# Reshaping a minibinder for an IclR helix-turn-helix protein

The target was an IclR helix-turn-helix domain-containing protein from unclassified Candidatus Kentron.

Target sequence: MSERNMALEKALGILDLLMDHFTEGLTPMEIAKATGMSPPAVTRAIHTLRDTGHAEQMPENGRWRASHELARKATYILQSLDTARRRTEESLARITRT

Starting binder, 81 residues: MSPEQRRALNQFEDDLRAFAGYVLFKINRNPVRHMPPEDARAHGARFLAFMARVRRQLHDAEARAVFTAMEDDMRATVAAR

Predicted structure:
């Protein structure tokens, strides 16, 4: 069996779950139920996700959600790739015109 | 660049697009479930157009199929409103 970081694997699973509930968020108990993790393990994982900028606690109700920063980073990735492709296509179009 | 290097670059670009597309899909799908039907249709239509544009940039058929599945899921999510 390869060495797996079980804590990391569980934290990433929580992050995926929080993205699926982006609007309403989840309580730590809801997270524990959905993942099969103990409440203390959930608390450690969501605090790590918060401290690394991947999750946030909603101030109005105390529920947890994925950080808006994830959407910003994903958008930046796609914009960067799209810009590079357009520049290549524009250069090629200029070269190939008679 | 060698054909092997080109294939590796294409795979890397597809992986980045797949990752970013997946994140944006999840974050956009959930709010649609909480919108009035008119708003869900408008938001969904804009997001689907965006995803289709990204899908057309993918080199690998398997990667494109993953995007098609996400787009189908979004269509179903909008329809359920």
């Amino acid at each position: 069996m390869s060495e797996r970081n079980m804590a990391l694997e569980k934290a990433l699973g929580i992050l995926d779950l929080l993205m699926d509930h982006f609007t309403e968020g989840l309580t730590p108990m809801e997270i524990a139920k959905a993942t099969g993790m103990s409440p203390p393990a959930v608390t450690r994982a969501i605090h790590t996700l918060r401290d690394t900028g991947h999750a946030e606690q909603m101030p109005e109700n105390g529920r947890w959600r994925a950080s808006h920063e994830l959407a910003r980073k994903a958008t930046y990735i796609l914009q960067s790739l799209d810009t590079a492709r357009r520049r290549t296509e524009e250069s090629l179009a200029r070269i190939t015109r008679t | 660049m060698s054909p092997e290097q080109r294939r590796a670059l294409n795979q890397f670009e597809d992986d980045l697009r797949a990752f970013a597309g997946y994140v944006l899909f999840k974050i956009n799908r959930n709010p649609v479930r909480h919108m009035p039907p008119e708003d869900a249709r408008a938001h969904g239509a804009r997001f689907l157009a965006f995803m289709a544009r990204v899908r057309r940039q993918l080199h690998d058929a398997e990667a494109r199929a993953v995007f098609t599945a996400m787009e189908d899921d979004m269509r179903a999510t909008v329809a359920a409103r």

Every structure and effect on binding described here was computed rather than measured, so each is at best a reasonable guess.

## The far end of the first helix

The N30S design was built from the starting binder and was predicted to be the stronger of the two. Asn30 had hydrogen-bonded to the target's backbone at Asp20, Phe22 and Thr23, and to the Thr23 and Glu24 side chains. Serine kept the bonds to Phe22 and Thr23 and packed against Phe22, while the binder's Arg33 took over the Asp20 backbone. A shorter polar side chain may fit more comfortably this close to the target's main chain. This design became the template, the best so far and the base for further swaps.

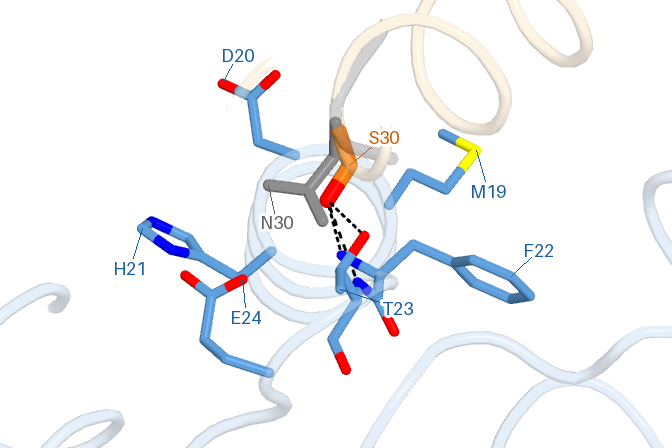
N30S beside target residues Met19 to Glu24, with the old side chain gray, the new one orange and the target blue. These views use one predicted model apiece and draw its polar contacts as dashes; some don't hold up in repeat predictions, and the text doesn't count them.

## The middle of the first helix and its neighbors

With A20L and H34R on the binder, predicted affinity fell far below the template's. Leu20 touched the same target residues as alanine had (Ala74, Ile77 and Leu78), and Arg34 turned a hydrogen bond with the target's Glu24 into a salt bridge. However, the binder's Val23 lost the target's Ala74. The bulkier leucine may have propped the helices apart, although neither swap was tested alone.

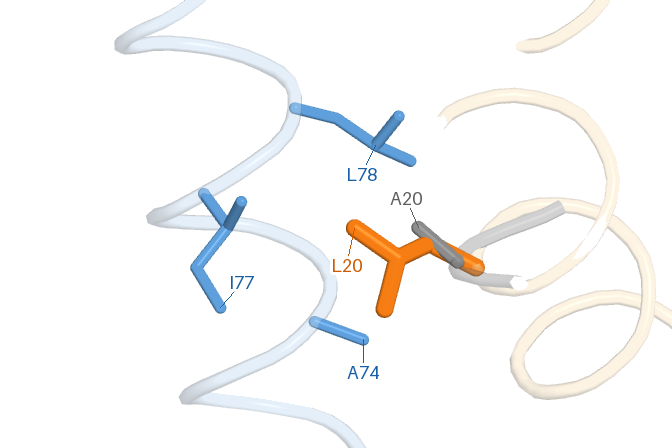
A20L with the target's Ala74, Ile77 and Leu78.

When V23F was made, the binder was expected to bind much worse. Val23 had nestled among the target's Met19, Leu70 and Ala74, whereas phenylalanine reached only Met19. The ring was probably too large for the space.

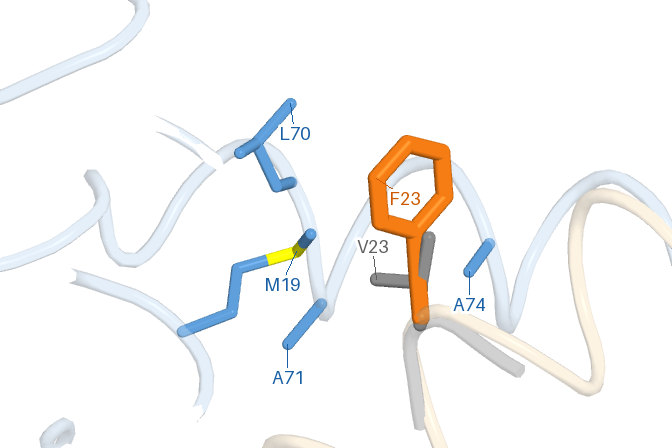
V23F with the target's Met19, Leu70, Ala71 and Ala74.

In silico, the affinity of the design with I27M and F50L improved over the template's. Met27 packed against the target's Met19, Phe22 and Ala71, as isoleucine had. On the binder's second helix, Leu50 gave up phenylalanine's contact with the target's Leu78. Elsewhere, the binder's Glu13 met Leu81 and its Arg53 formed a salt bridge with Asp82, while its His34 lost the bond to Glu24. The helices may have settled into a better fit, but the credit cannot be divided between the swaps. Both were carried forward as the new template.

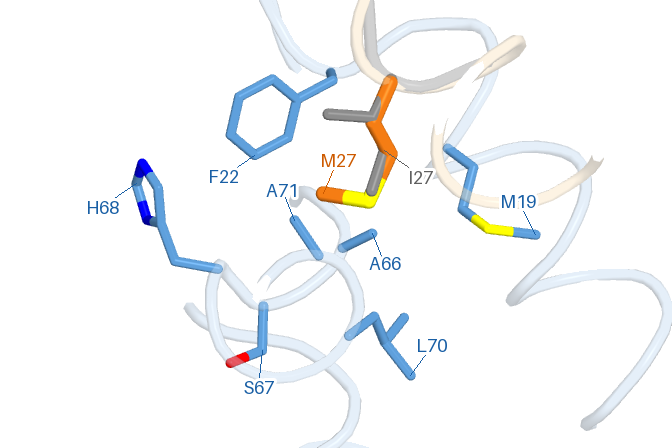
I27M with target residues including Met19, Phe22 and Ala71.

L24D appeared highly detrimental to predicted binding. Leu24 had covered the target's Ala71 and Ala74. Aspartate left both, hydrogen-bonding to Thr75 and touching Leu78 instead, and the binder's Phe19 came off the target's Ile77. A new hydrogen bond presumably could not pay for placing a charge by this nonpolar patch.

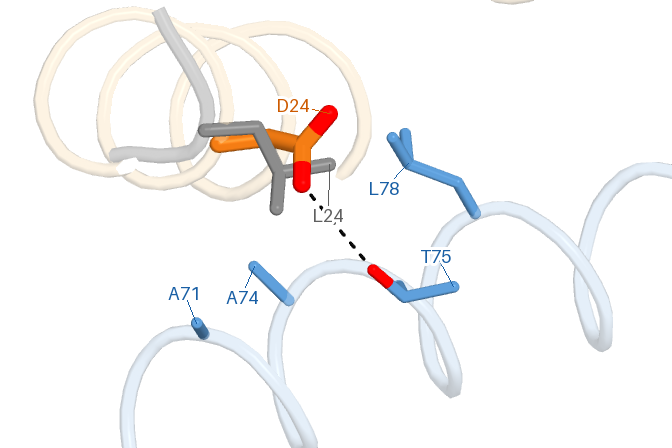
L24D with the target's Ala71, Ala74, Thr75 and Leu78.

Together, L24V and K26D probably left the binder holding the target far less tightly, according to the prediction. No reliable bound arrangement emerged, so the new contacts are unknown. In the template, Lys26 had formed a salt bridge with the target's Asp16 and leaned on Met19 and Asp20. Aspartate there would face like charges, while valine would shorten the reach of position 24.

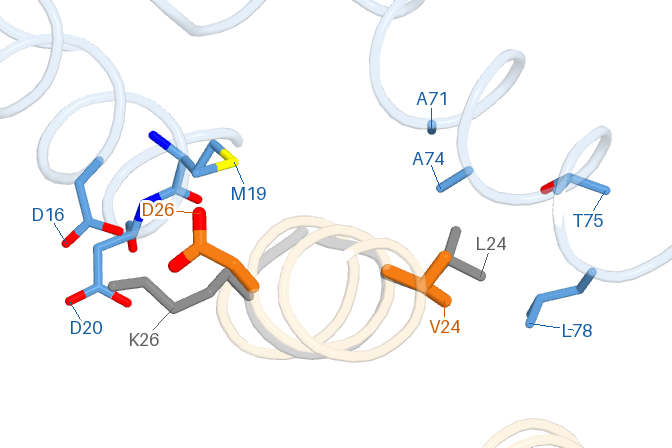
K26D and L24V laid onto the earlier design's pose, near the target's Asp16, Asp20, Ala71 and Ala74.

The design with Y22Q and L24G was modelled as a much weaker binder than the template. It too could not be placed on the target with confidence. Tyr22 had packed against and hydrogen-bonded to the target's Asp16. Glutamine lacks that ring, and glycine both removes the leucine side chain and tends to loosen helices, so either could have contributed.

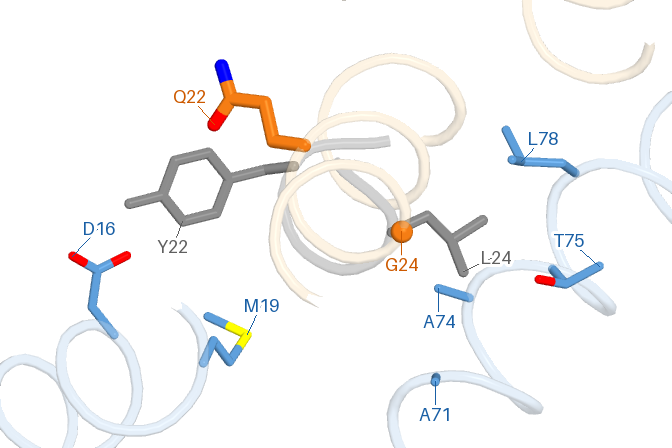
L24G and Y22Q with target residues including Asp16, Ala71 and Ala74.

With A20F and Y22W, computed affinity dropped sharply. Phe20 kept alanine's partners on the target, Ala74, Ile77 and Leu78, but the binder's neighboring Phe19 lost Ile77. Trp22 only grazed the target's Asp16, without tyrosine's hydrogen bond. Crowding at position 20 would fit the earlier leucine result, though the lost bond could matter as well.

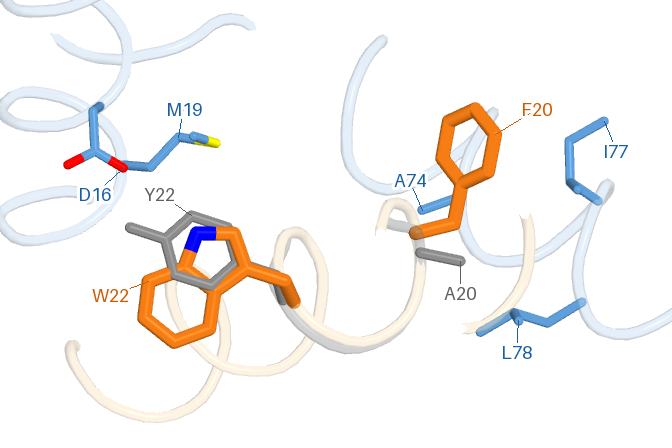
A20F and Y22W with the target's Asp16, Met19, Ala74, Ile77 and Leu78.

Once L24F was made, the binder was predicted to bind far worse. The ring lay against the target's Thr75 and Leu78 rather than Ala71 and Ala74. The binder also lost its Glu13 contact with Leu81 and its Phe19 contact with Ile77. Being hydrophobic was apparently not enough at this position.

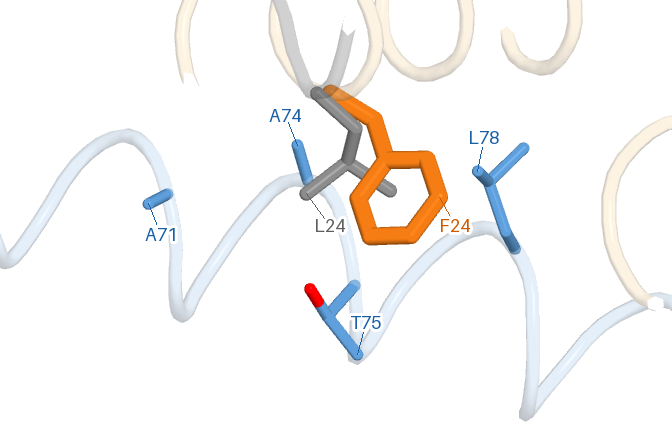
L24F with the target's Ala71, Ala74, Thr75 and Leu78.

In silico, the L24Y design's affinity declined steeply from the template's. Tyrosine likewise traded the target's two alanines for Thr75 and Leu78, with the same losses at Leu81 and Ile77. Both aromatic swaps also left the binder's Arg53 near the target's like-charged Arg86, suggesting that a ring here shifted the wider interface.

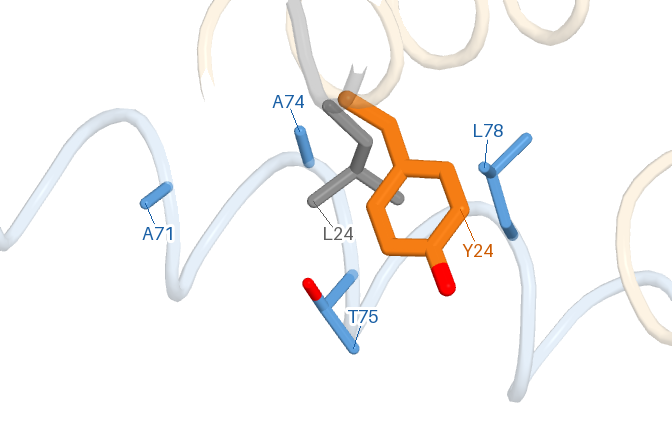
L24Y with the target's Ala71, Ala74, Thr75 and Leu78.

## The edge by the target's Phe22 and Thr23

P31I appeared inconsequential for predicted binding. Pro31 had hardly reached the target's Thr23. Isoleucine packed on Phe22 and, having the backbone NH that proline lacks, made a backbone hydrogen bond to Thr23. The binder's Arg33 lost its bond to the target's Asp20, perhaps cancelling the gain. The template kept its proline.

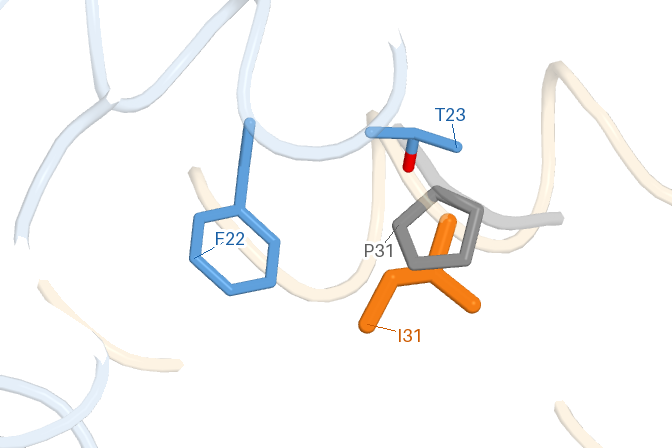
P31I with the target's Phe22 and Thr23.

## Along the length of the first helix

The pair E13Q and V23L probably left the binder gripping less tightly in the model. Gln13 touched the target's Leu81 just as glutamate had. Leu23 held on to Met19 and Ala74 but missed Leu70, as phenylalanine had. This hints that compact valine fits best, though E13Q may have played a part.

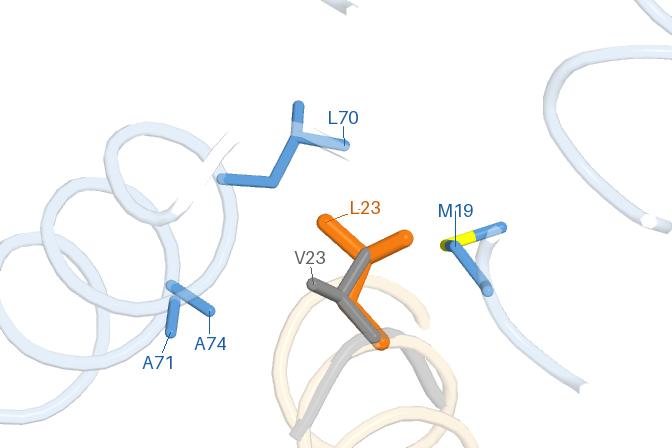
V23L with the target's Met19, Leu70, Ala71 and Ala74.

The design carrying L24H and R29E came out as a far weaker predicted binder, with no dependable bound structure to inspect. Arg29 had formed a salt bridge with the target's Asp20, which glutamate would be expected to repel. Histidine meanwhile put a polar ring where leucine had covered the target's alanines.

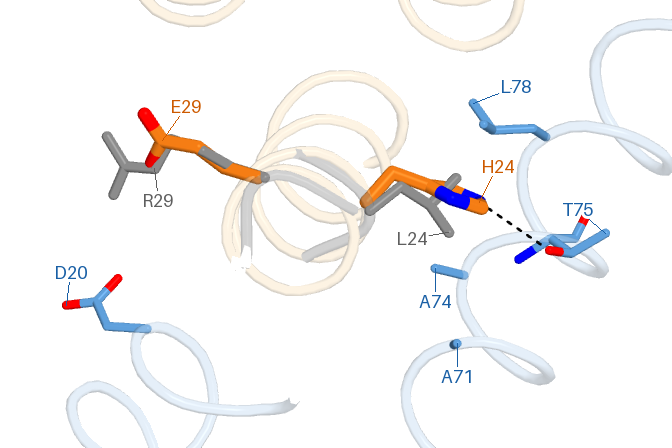
L24H and R29E with target residues including Asp20, Ala71 and Ala74.

With L16K and R17K, modelled affinity decreased greatly. Leu16 had packed on the target's Leu81, whereas lysine moved to Ile77, which the binder's Phe19 no longer touched. Lys17 kept arginine's contacts with Leu78 and Leu81 but sat close to the target's positive Arg85. Lost nonpolar packing and charge repulsion are both plausible causes.

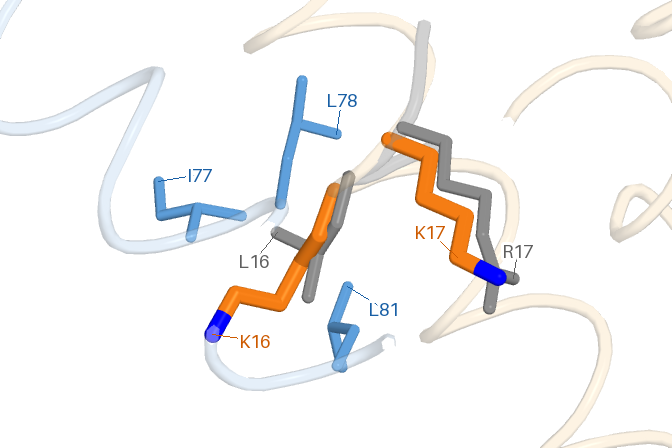
R17K and L16K with the target's Ile77, Leu78 and Leu81.

When M27Q was made, the binder was expected to bind much worse. Glutamine still touched the target's Met19 and Phe22 but lost Ala71, which both isoleucine and methionine had reached. Its length resembles methionine's, so the polar amide was the likely mismatch in this greasy spot.

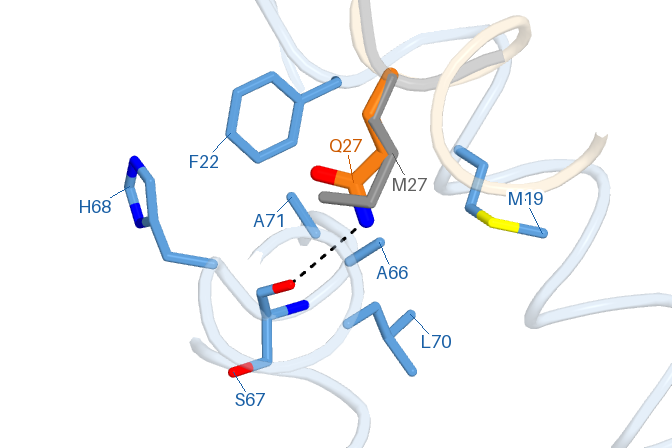
M27Q with target residues including Met19, Phe22 and Ala71.

In silico, the affinity of the design with L24V alone fell well short of the template's. Valine touched the target's Ala74 and Thr75 but not Ala71. The binder's Phe19 lost Ile77 and its Lys26 lost Met19. Every lone swap at position 24 had now given up Ala71, suggesting that leucine's particular shape seated the helix.

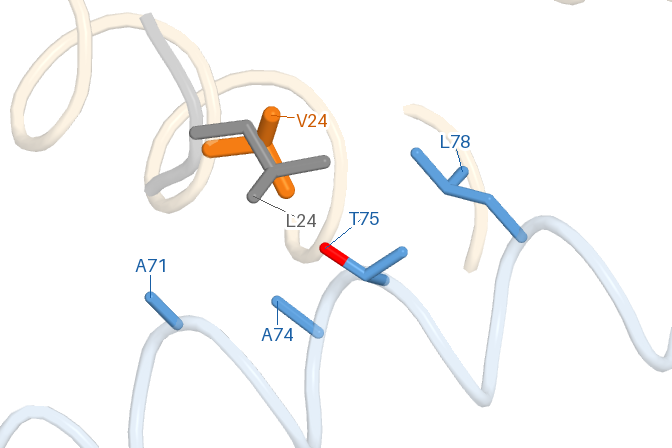
L24V with the target's Ala71, Ala74, Thr75 and Leu78.

## The whole interface

The best design carried N30S, I27M and F50L. It was predicted to bind far better than the starting binder, with a confidently modelled interface.

Final binder: MSPEQRRALNQFEDDLRAFAGYVLFKMNRSPVRHMPPEDARAHGARFLALMARVRRQLHDAEARAVFTAMEDDMRATVAAR

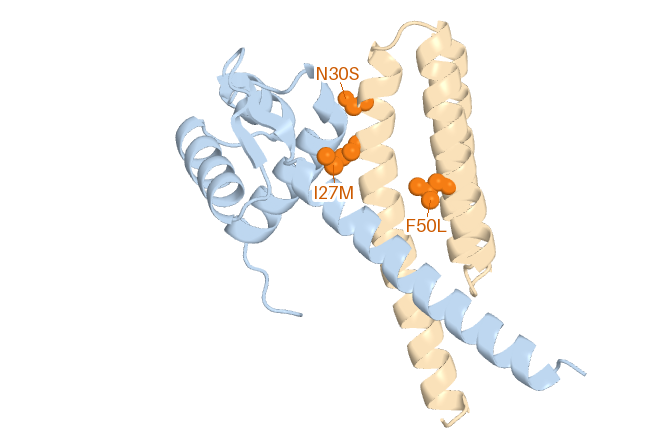
The final complex, with the target pale blue, the binder pale orange and the side chains that differ from the start as orange spheres.

The predictions favored a closely fitted nonpolar stripe on the binder's first helix. Leu24 covered the target's Ala71 and Ala74, Val23 fitted among Met19, Leu70 and Ala74, and Met27 reached Met19, Phe22 and Ala71. Small Ala20 and nonpolar Leu16 also seemed preferable, though they were only changed in paired swaps.

Around that stripe, the favored design met the target's acidic residues with complementary partners: Tyr22 and Lys26 for Asp16, Arg29 for Asp20, and Arg53 and Gln57 for Asp82. The predictions preferred short, polar serine at binder position 30, beside the target's backbone, and tolerated isoleucine at 31.

They argued against aromatic rings at binder positions 23 and 24, charge or a shorter side chain at 24, and a polar amide at 27. With less certainty, they also discouraged bulk at 20, lysine at 16, and acidic residues at 26 or 29, facing the target's aspartates.